# Shaping a nanobody against Orientia SdhE

A helical glutamate, flanked by a leucine and a phenylalanine, stands out on this face of the FAD assembly factor SdhE from Orientia. It offers a binder both hydrogen-bonding groups and a short carbon chain to pack against. All structures and outcomes here come from computational prediction, and none has been measured experimentally.

Target sequence: MNKDEKQRIIKRLIYRATYRGCKESDLLLSQFLSKHLEFLSDKELLDFALILDCDDKDIYEWTTNKKPSPKHLNKKLISMLKSINTV

Starting nanobody (VHH): QVQLVESGGGLVQPGGSLRLSCAASGFTDSSNVMYWVRQPPGKGLEWVSGIFAKRGIEIYADSVEGRFTIIRDNDKKMVYLQMTSLKTEDTAVYYCAKGPFFAPPRGMEYEGQGTQVTVSS

The predicted pose of the binder on its target:
Amino acid sequence: MNKDEKQRIIKRLIYRATYRGCKESDLLLSQFLSKHLEFLSDKELLDFALILDCDDKDIYEWTTNKKPSPKHLNKKLISMLKSINTV
Amino acid sequence: QVQLVESGGGLVQPGGSLRLSCAASGFTDSSNVMYWVRQPPGKGLEWVSGIFAKRGIEIYADSVEGRFTIIRDNDKKMVYLQMTSLKTEDTAVYYCAKGPFFAPPRGMEYEGQGTQVTVSS
């Protein structure tokens, strides 16, 4: 992935994470990106985009251990999201 | 407490340049994203640009990409916004901010004074 493509993906991820319309989701997902985004691989950036395609309620339930995340989602990223939710 | 002080604003003609500065005082280690937002007259806050702490990834709003450059100097604890090819639409009070996010969350208020940029003939 070239620099320009990567920059467009990153900007879109930030936008999608920050402006979901639910305060708790906005905070969780934007905090994740602020902490981890610069260390994510190209594959992990694309895998995070798949997580952002999911409903906020599902993301909340996966990251608070109310139900298991789907097998097609990157488990490392889900685990990292869980660590943001811990106070 | 971290204090952020913006400076470098002024009156400039369209096509002109300015360099804004943000001094980060008090115990900022460099683990946070730093970013610029602006508030045009009579409008809400608009995210402008952000820069990551460690690898220095720079992100820009579409409206400023190619014209603005965000610069981070961790040794001096400074963040800059180099603005070129300024347009009247860039007129706003500019604020710098520190993460954990790139854009202002809902209900967030900026405590700094900001720095006024006015682009006018």

Numbering runs sequentially along each chain, without an antibody scheme. The glutamate is target Glu38, and binder residues 52 to 57 gather around it. Binder residues 58 to 62 meet target Gln7, Ile10 and Lys11, while the nanobody's third binding loop reaches target Ile14, Tyr19 and the region around Ser30. Each design makes substitutions in the reference, the best binder so far, beginning with the starting nanobody.

## 1. F52Y+R55Q+E58P

F52Y+R55Q+E58P ranks far lower than the reference. Beforehand, Phe52 lies against target Ser34, Leu37 and Glu38, while the backbones of Arg55 and Glu58 hydrogen-bond to target Glu38 and Gln7, respectively. The variant cannot be placed reliably. Proline lacks a backbone NH and may disturb this stretch, but no substitution can be singled out.

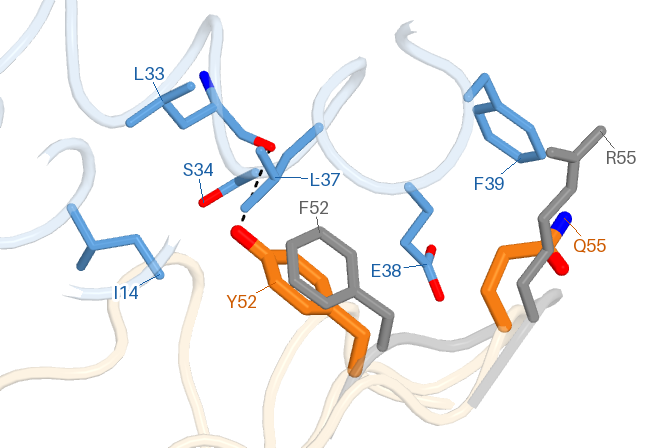
F52Y and R55Q, with old side chains gray, new ones orange, and target residues including Ser34, Leu37 and Glu38 blue. The close-ups each come from a single predicted structure, whose polar contacts are dashed; some don't hold up in repeat predictions, and the text doesn't count them.

## 2. F101Y

F101Y is predicted to be neutral, and the reference stays. Phe101 rests on target Leu27 and Ser30, whereas the more polar tyrosine only grazes Ser34. Binder Ala103 also leaves target Tyr19, so these contacts appear dispensable here.

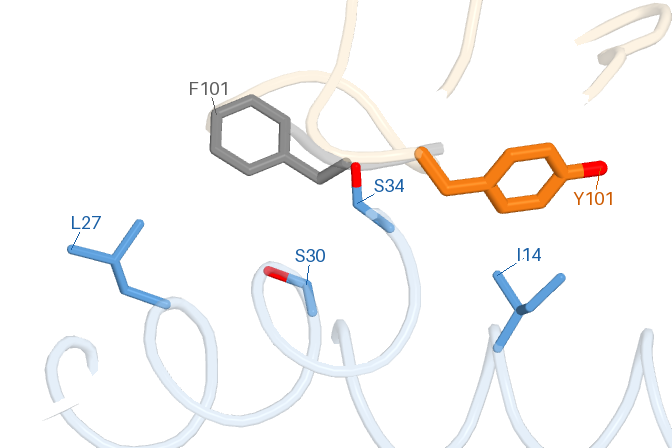
F101Y beside target Ile14, Leu27, Ser30 and Ser34.

## 3. A53P

A53P is expected to enhance affinity and becomes the reference. Alanine scarcely reaches target Glu38, but the proline ring sits against it. Proline also restricts backbone rotation, so it may help hold the loop in a suitable shape.

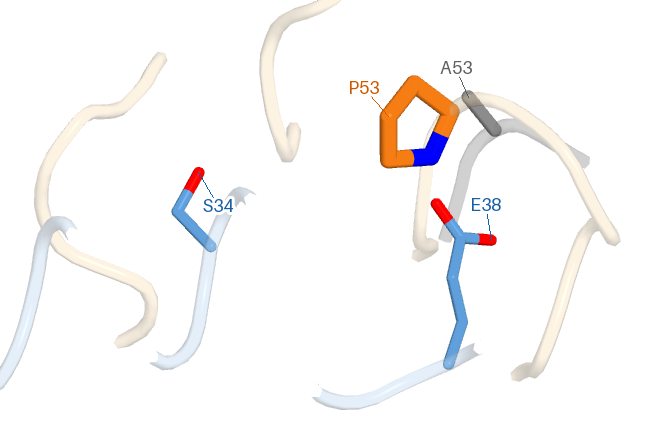
A53P with target Ser34 and Glu38.

## 4. F52N

F52N is predicted to be severely damaging. The phenyl ring covers target Leu37 and Glu38, and with asparagine no dependable binding arrangement emerges. A small polar amide probably cannot replace that broad hydrophobic surface.

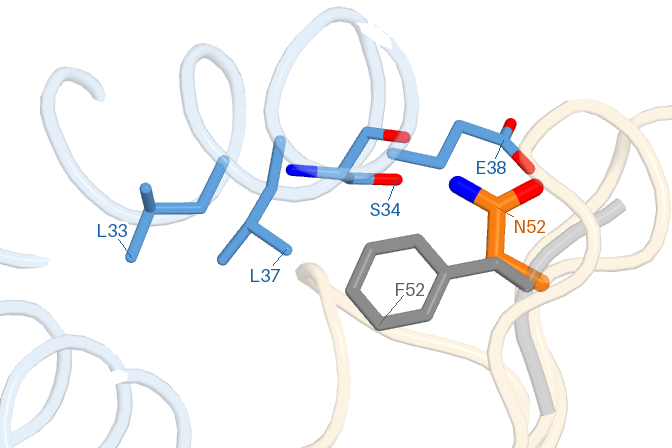
F52N laid onto the reference pose, near target Leu33, Ser34, Leu37 and Glu38.

## 5. F52W+K54R+P100L

F52W+K54R+P100L ranks lower and is set aside. Trp52 keeps the contacts with target Leu37 and Glu38, adds Ile14, and hydrogen-bonds to the backbone of Leu33 and Ser34. Leu100 adds target Ser30 to proline's contact with Gln31, and Arg54 meets target Glu38 and Phe39 as lysine does. Binder Pro104 loses a backbone hydrogen bond to target Tyr19, but amid so many gains the contacts do not clearly explain the decline.

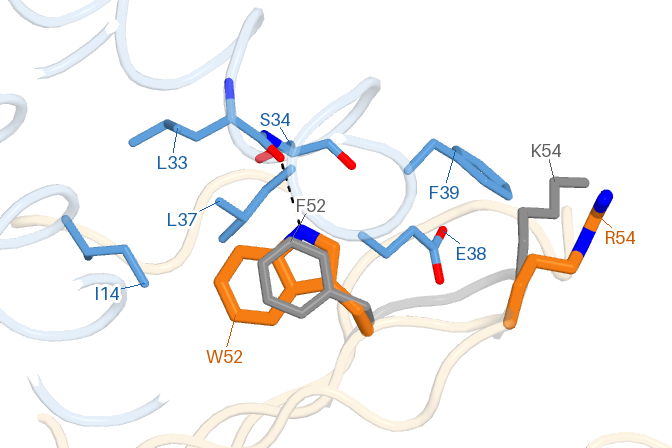
F52W and K54R among target Ile14, Leu33, Leu37, Glu38 and Phe39.

## 6. F52W+G56K+P100L+A103L

F52W+G56K+P100L+A103L is predicted to be advantageous, and all four carry forward. Trp52 again reaches target Ile14 and bonds to the Leu33 backbone, which a phenyl ring cannot do. Where glycine hardly meets target Glu38, Lys56 makes a backbone hydrogen bond and lies along Glu38 and Phe39. Leu100 spreads over target Leu27, Ser30 and Gln31, while Leu103 stays peripheral.

Design 5 shares Trp52 and Leu100, so the difference lies in adding Lys56, adding Leu103, keeping Lys54, or some combination.

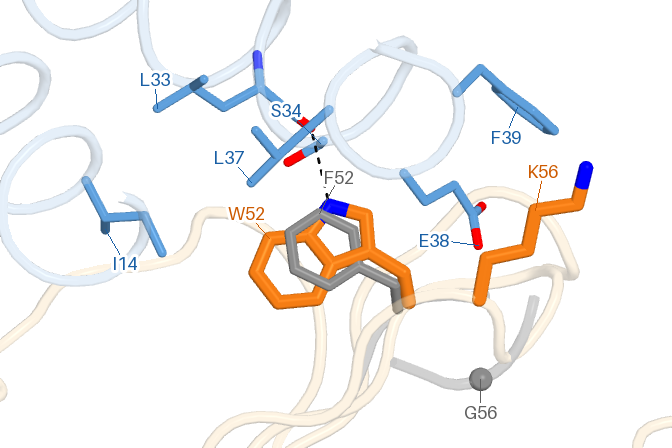
F52W and G56K with target Ile14, Leu33, Leu37, Glu38 and Phe39.

## 7. V33W+R55Y+F101L

V33W+R55Y+F101L is expected to hurt badly. In the reference, Val33 touches target Ser34, the Arg55 backbone bonds to target Glu38, and Phe101 meets target Ile14. The variant's placement is too uncertain to interpret. Crowding by the much larger Trp33 is one possibility, though it is not tested alone.

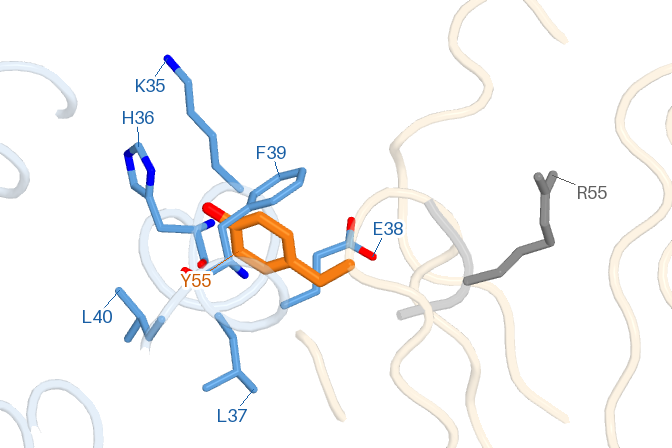
R55Y laid onto the reference pose, beside target residues Lys35 to Leu40.

## 8. K54R

K54R alone is expected to reduce affinity. Arginine retains lysine's backbone bond to target Glu38 and its packing against Glu38 and Phe39. Elsewhere, binder Lys56 loses target Phe39, and binder Ile59 trades target Gln7 for Ile14. The broader guanidinium group may unsettle its neighbors even though the charge is conserved.

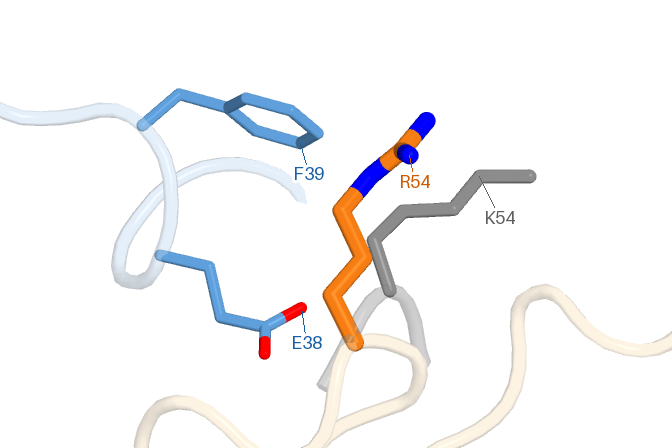
K54R next to target Glu38 and Phe39.

## 9. S31Y+V33A+K54F+F101L

S31Y+V33A+K54F+F101L is predicted to be deleterious. Tyr31 only brushes target Ser34 and Lys35, and Ala33 replaces valine's packing on target Ser34 with a backbone hydrogen bond. Phe54 preserves lysine's contacts but removes a positive charge near target Glu38, while Leu101 gives up target Ile14. Either loss could contribute.

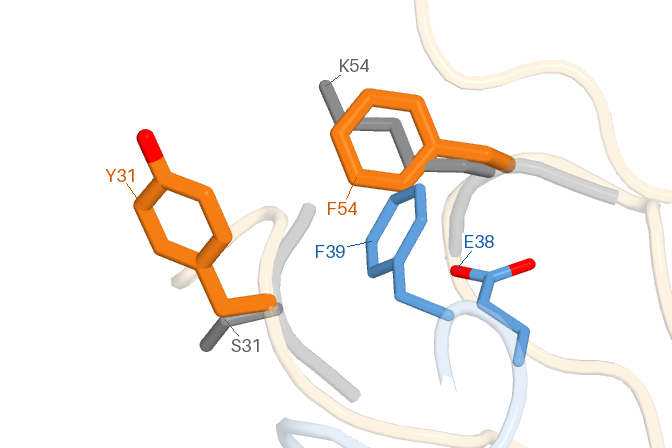
K54F and S31Y, shown with target Glu38 and Phe39.

## 10. K54S+K56S+L100P

With K54S+K56S+L100P, the design ranks lower. Both serines hydrogen-bond to target Glu38, but neither reproduces the lysines' packing along Glu38 and Phe39. Pro100 keeps target Gln31 and loses Leu27 and Ser30, and binder Arg55 loses its backbone bond to target Glu38. Short polar groups may be poor replacements for long, positively charged ones here, although the proline could share the blame.

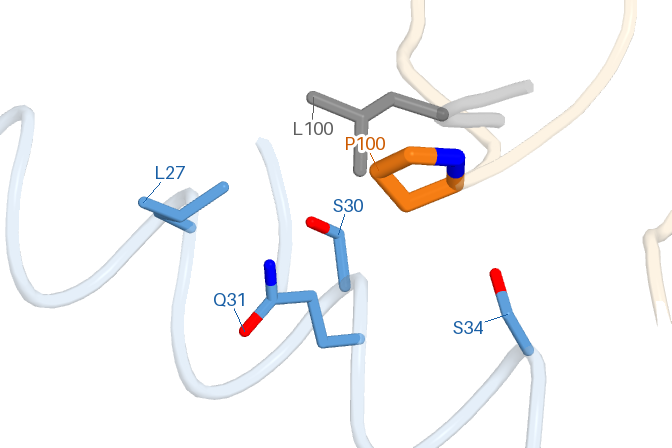
L100P facing target Leu27, Ser30, Gln31 and Ser34.

## 11. I57L+F101V+P104N

I57L+F101V+P104N is predicted to be beneficial and becomes the reference. Leu57 covers the same target residues as isoleucine: Ile10, Leu37 and Glu38. Val101 loses target Ile14, and Asn104 stays against target Tyr19 without proline's backbone bond. Binder Leu100 gains target Leu33. A better hydrophobic fit or a more relaxed third loop is plausible, but the contacts give no clear explanation.

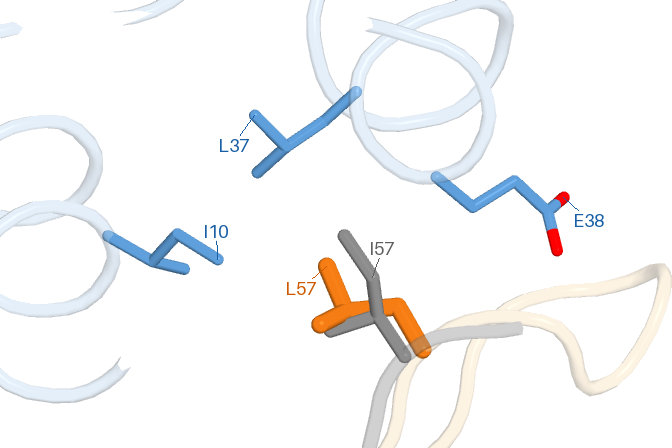
I57L against target Ile10, Leu37 and Glu38.

## 12. P53N+L103F+R106M

P53N+L103F+R106M is expected to hurt. Asn53, like proline in this reference, makes only glancing contact. Phe103 keeps leucine's contacts with target Lys11 and Ile14, and Met106 loses arginine's light touch on target Tyr19. Binder Phe102 gains packing, but Trp47 leaves target Lys11 and Leu100 leaves target Ser30 and Leu33. Losing proline's rigidity may matter, which would fit design 3.

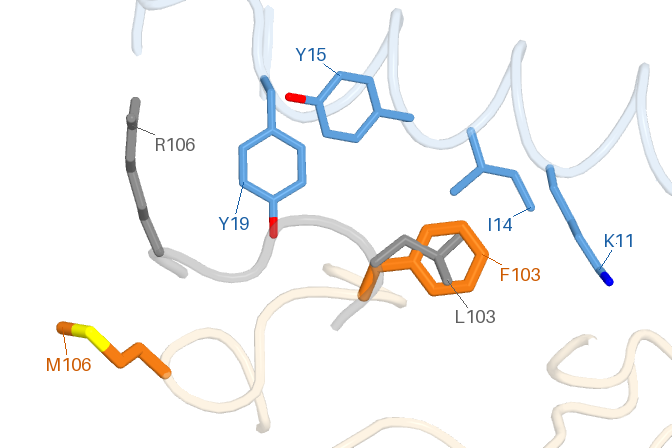
L103F and R106M near target Lys11, Ile14, Tyr15 and Tyr19.

## 13. S31E+K54R+L57Y+I59A

S31E+K54R+L57Y+I59A ranks far lower. Glu31 finds no lasting partner, and Arg54 keeps lysine's contacts. Tyr57 extends beyond leucine's patch to target Lys6, while Ala59 gives up isoleucine's packing on target Gln7 and Lys11. The binder shifts, and its Glu58 loses a backbone bond to target Gln7. Enlarging one side chain while shrinking a nearby one may spoil the fit along this helix.

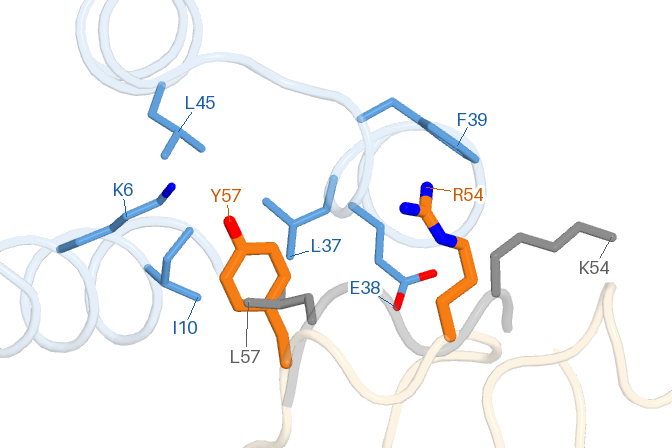
L57Y and K54R with target Lys6, Ile10, Leu37, Glu38 and Phe39.

## 14. W52F+I59H+N104L

W52F+I59H+N104L is predicted to be strongly deleterious. Phe52 lacks tryptophan's contact with target Ile14 and its bond to the Leu33 backbone. The more polar His59 meets target Ile14 instead of Gln7 and Lys11, while Leu104 remains on target Tyr19. Binder Lys56 also stops packing against target Glu38 and Phe39. With several regions changing together, the cause is unresolved.

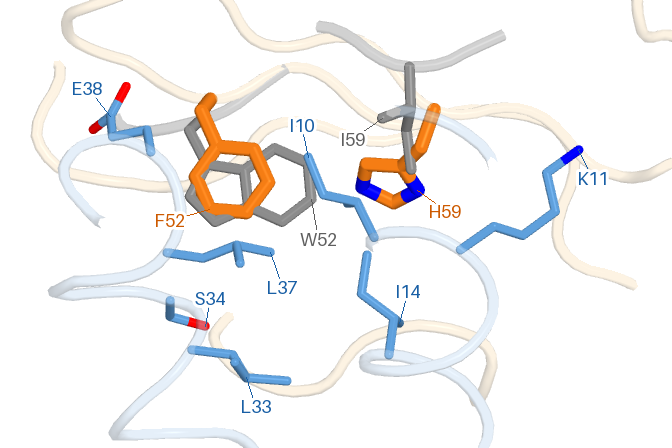
W52F and I59H among target Lys11, Ile14, Leu33, Leu37 and Glu38.

## 15. R55G

R55G ranks higher and is carried forward. Arg55 bonds to target Glu38 through its backbone, so glycine can do the same without a side chain. Binder Tyr60 gains a backbone bond to target Gln7 and Val101 reaches target Ile14, although Asn104 leaves target Tyr19. Glycine's wider range of backbone angles may let the loop turn with less strain.

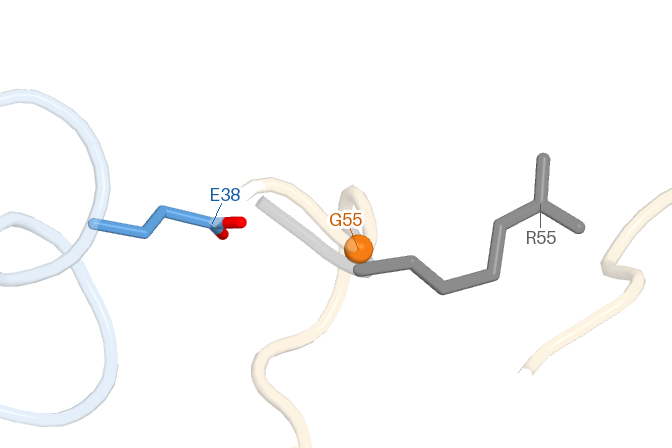
R55G beside target Glu38.

## 16. D29F+V33I+F102S

D29F+V33I+F102S is expected to help, and all three join the reference. The longer Ile33 settles against target Ser34, which valine only skims. Position 29 has no stable target contact before or after, and Ser102 gives up phenylalanine's contact with target Thr18. Binder Asn104 gains a hydrogen bond to target Tyr19. Closer packing at 33 or a rearranged third loop could account for the gain.

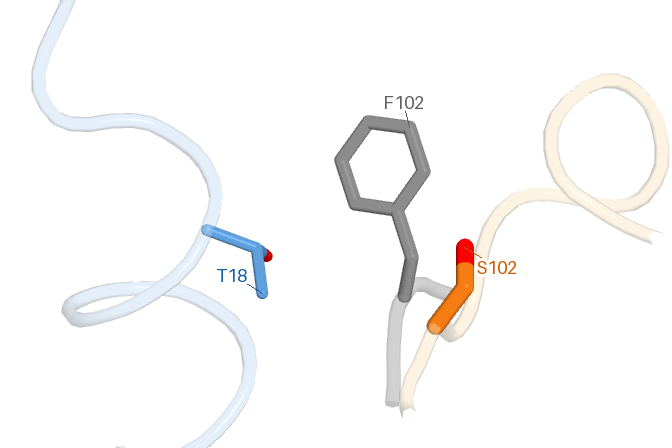
F102S near target Thr18.

## 17. L57Y

L57Y alone is expected to reduce affinity sharply. Tyrosine keeps leucine's contacts with target Ile10, Leu37 and Glu38 and adds Lys6. However, binder Trp52 loses target Ser34, Lys56 loses target Phe39, and Glu58 loses its backbone bond to target Gln7. The last two losses also occur in design 13, suggesting that the bulky ring pushes neighboring residues out of place.

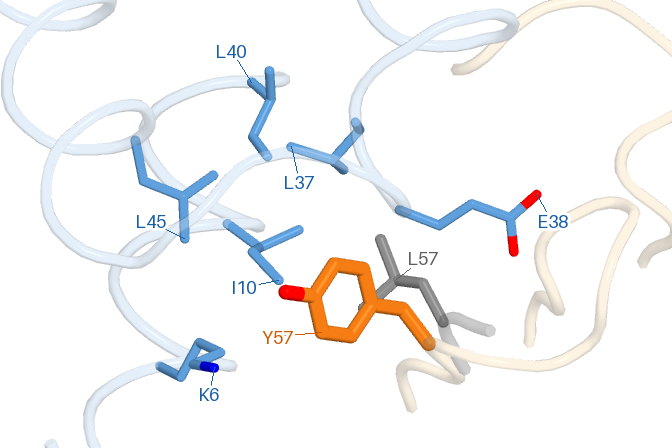
L57Y among target Lys6, Ile10, Leu37 and Glu38.

## 18. W52F+K54R+E58T

W52F+K54R+E58T is predicted to be tolerated, ranking about level with the reference, which stays. Phe52 keeps target Leu37 and Glu38 but loses Ile14, Ser34 and the bond to Leu33. Arg54 and Thr58 preserve the backbone bonds to target Glu38 and Gln7. Tryptophan's extra contacts thus seem unnecessary in this combination, and the cost of K54R in design 8 is either offset or dependent on context.

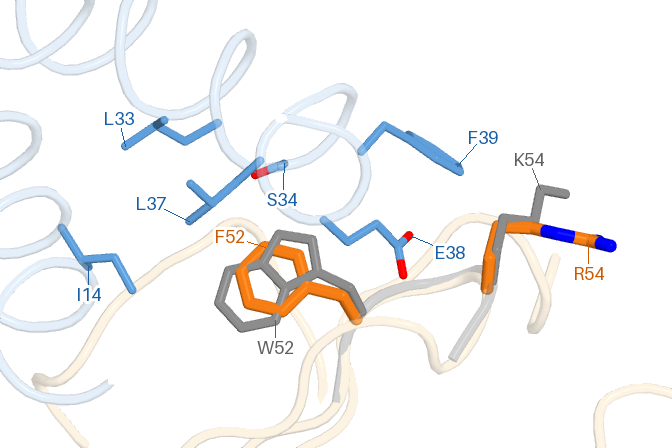
W52F and K54R with target Ile14, Leu33, Ser34, Leu37 and Glu38.

## What this target wants from a binder

Design 16 is the best overall, ranking far higher than the start, with a confidently predicted interface. It carries D29F+V33I+F52W+A53P+R55G+G56K+I57L+P100L+F101V+F102S+A103L+P104N.

Final sequence: QVQLVESGGGLVQPGGSLRLSCAASGFTFSSNIMYWVRQPPGKGLEWVSGIWPKGKLEIYADSVEGRFTIIRDNDKKMVYLQMTSLKTEDTAVYYCAKGLVSLNPRGMEYEGQGTQVTVSS

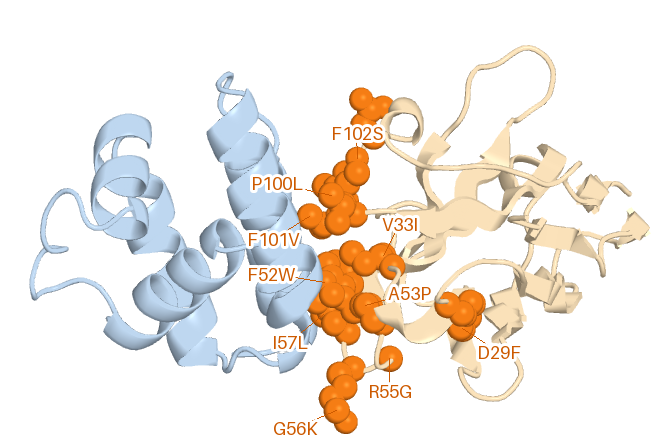
The final complex, with the target pale blue, the binder pale orange, and side chains that differ from the start as orange spheres.

The predictions favor a binder loop that holds target Glu38 through backbone hydrogen bonds from positions 54 to 56. Pro53 and Gly55 each help as single substitutions, probably by shaping that loop. Long, positively charged Lys54 and Lys56 lie along target Glu38 and Phe39. Against target Leu37, the predictions favor an aromatic residue at 52, tryptophan or in some settings phenylalanine, and a branched aliphatic residue at 57.

Binder residues 58 to 62 engage target Gln7 and Lys11 through backbone bonds, Ile59 packing and an Asp62 salt bridge. Keeping Ile59 looks prudent, although its replacements appear only in combinations. Aliphatic side chains at binder positions 33, 100, 101 and 103 complete the packing, with their individual contributions unresolved.

The predictions argue most clearly against a small polar residue such as asparagine at 52 and against tyrosine at 57, and less firmly against replacing Lys54. They favor side chains that fit while leaving their neighbors' packing and backbone bonds intact.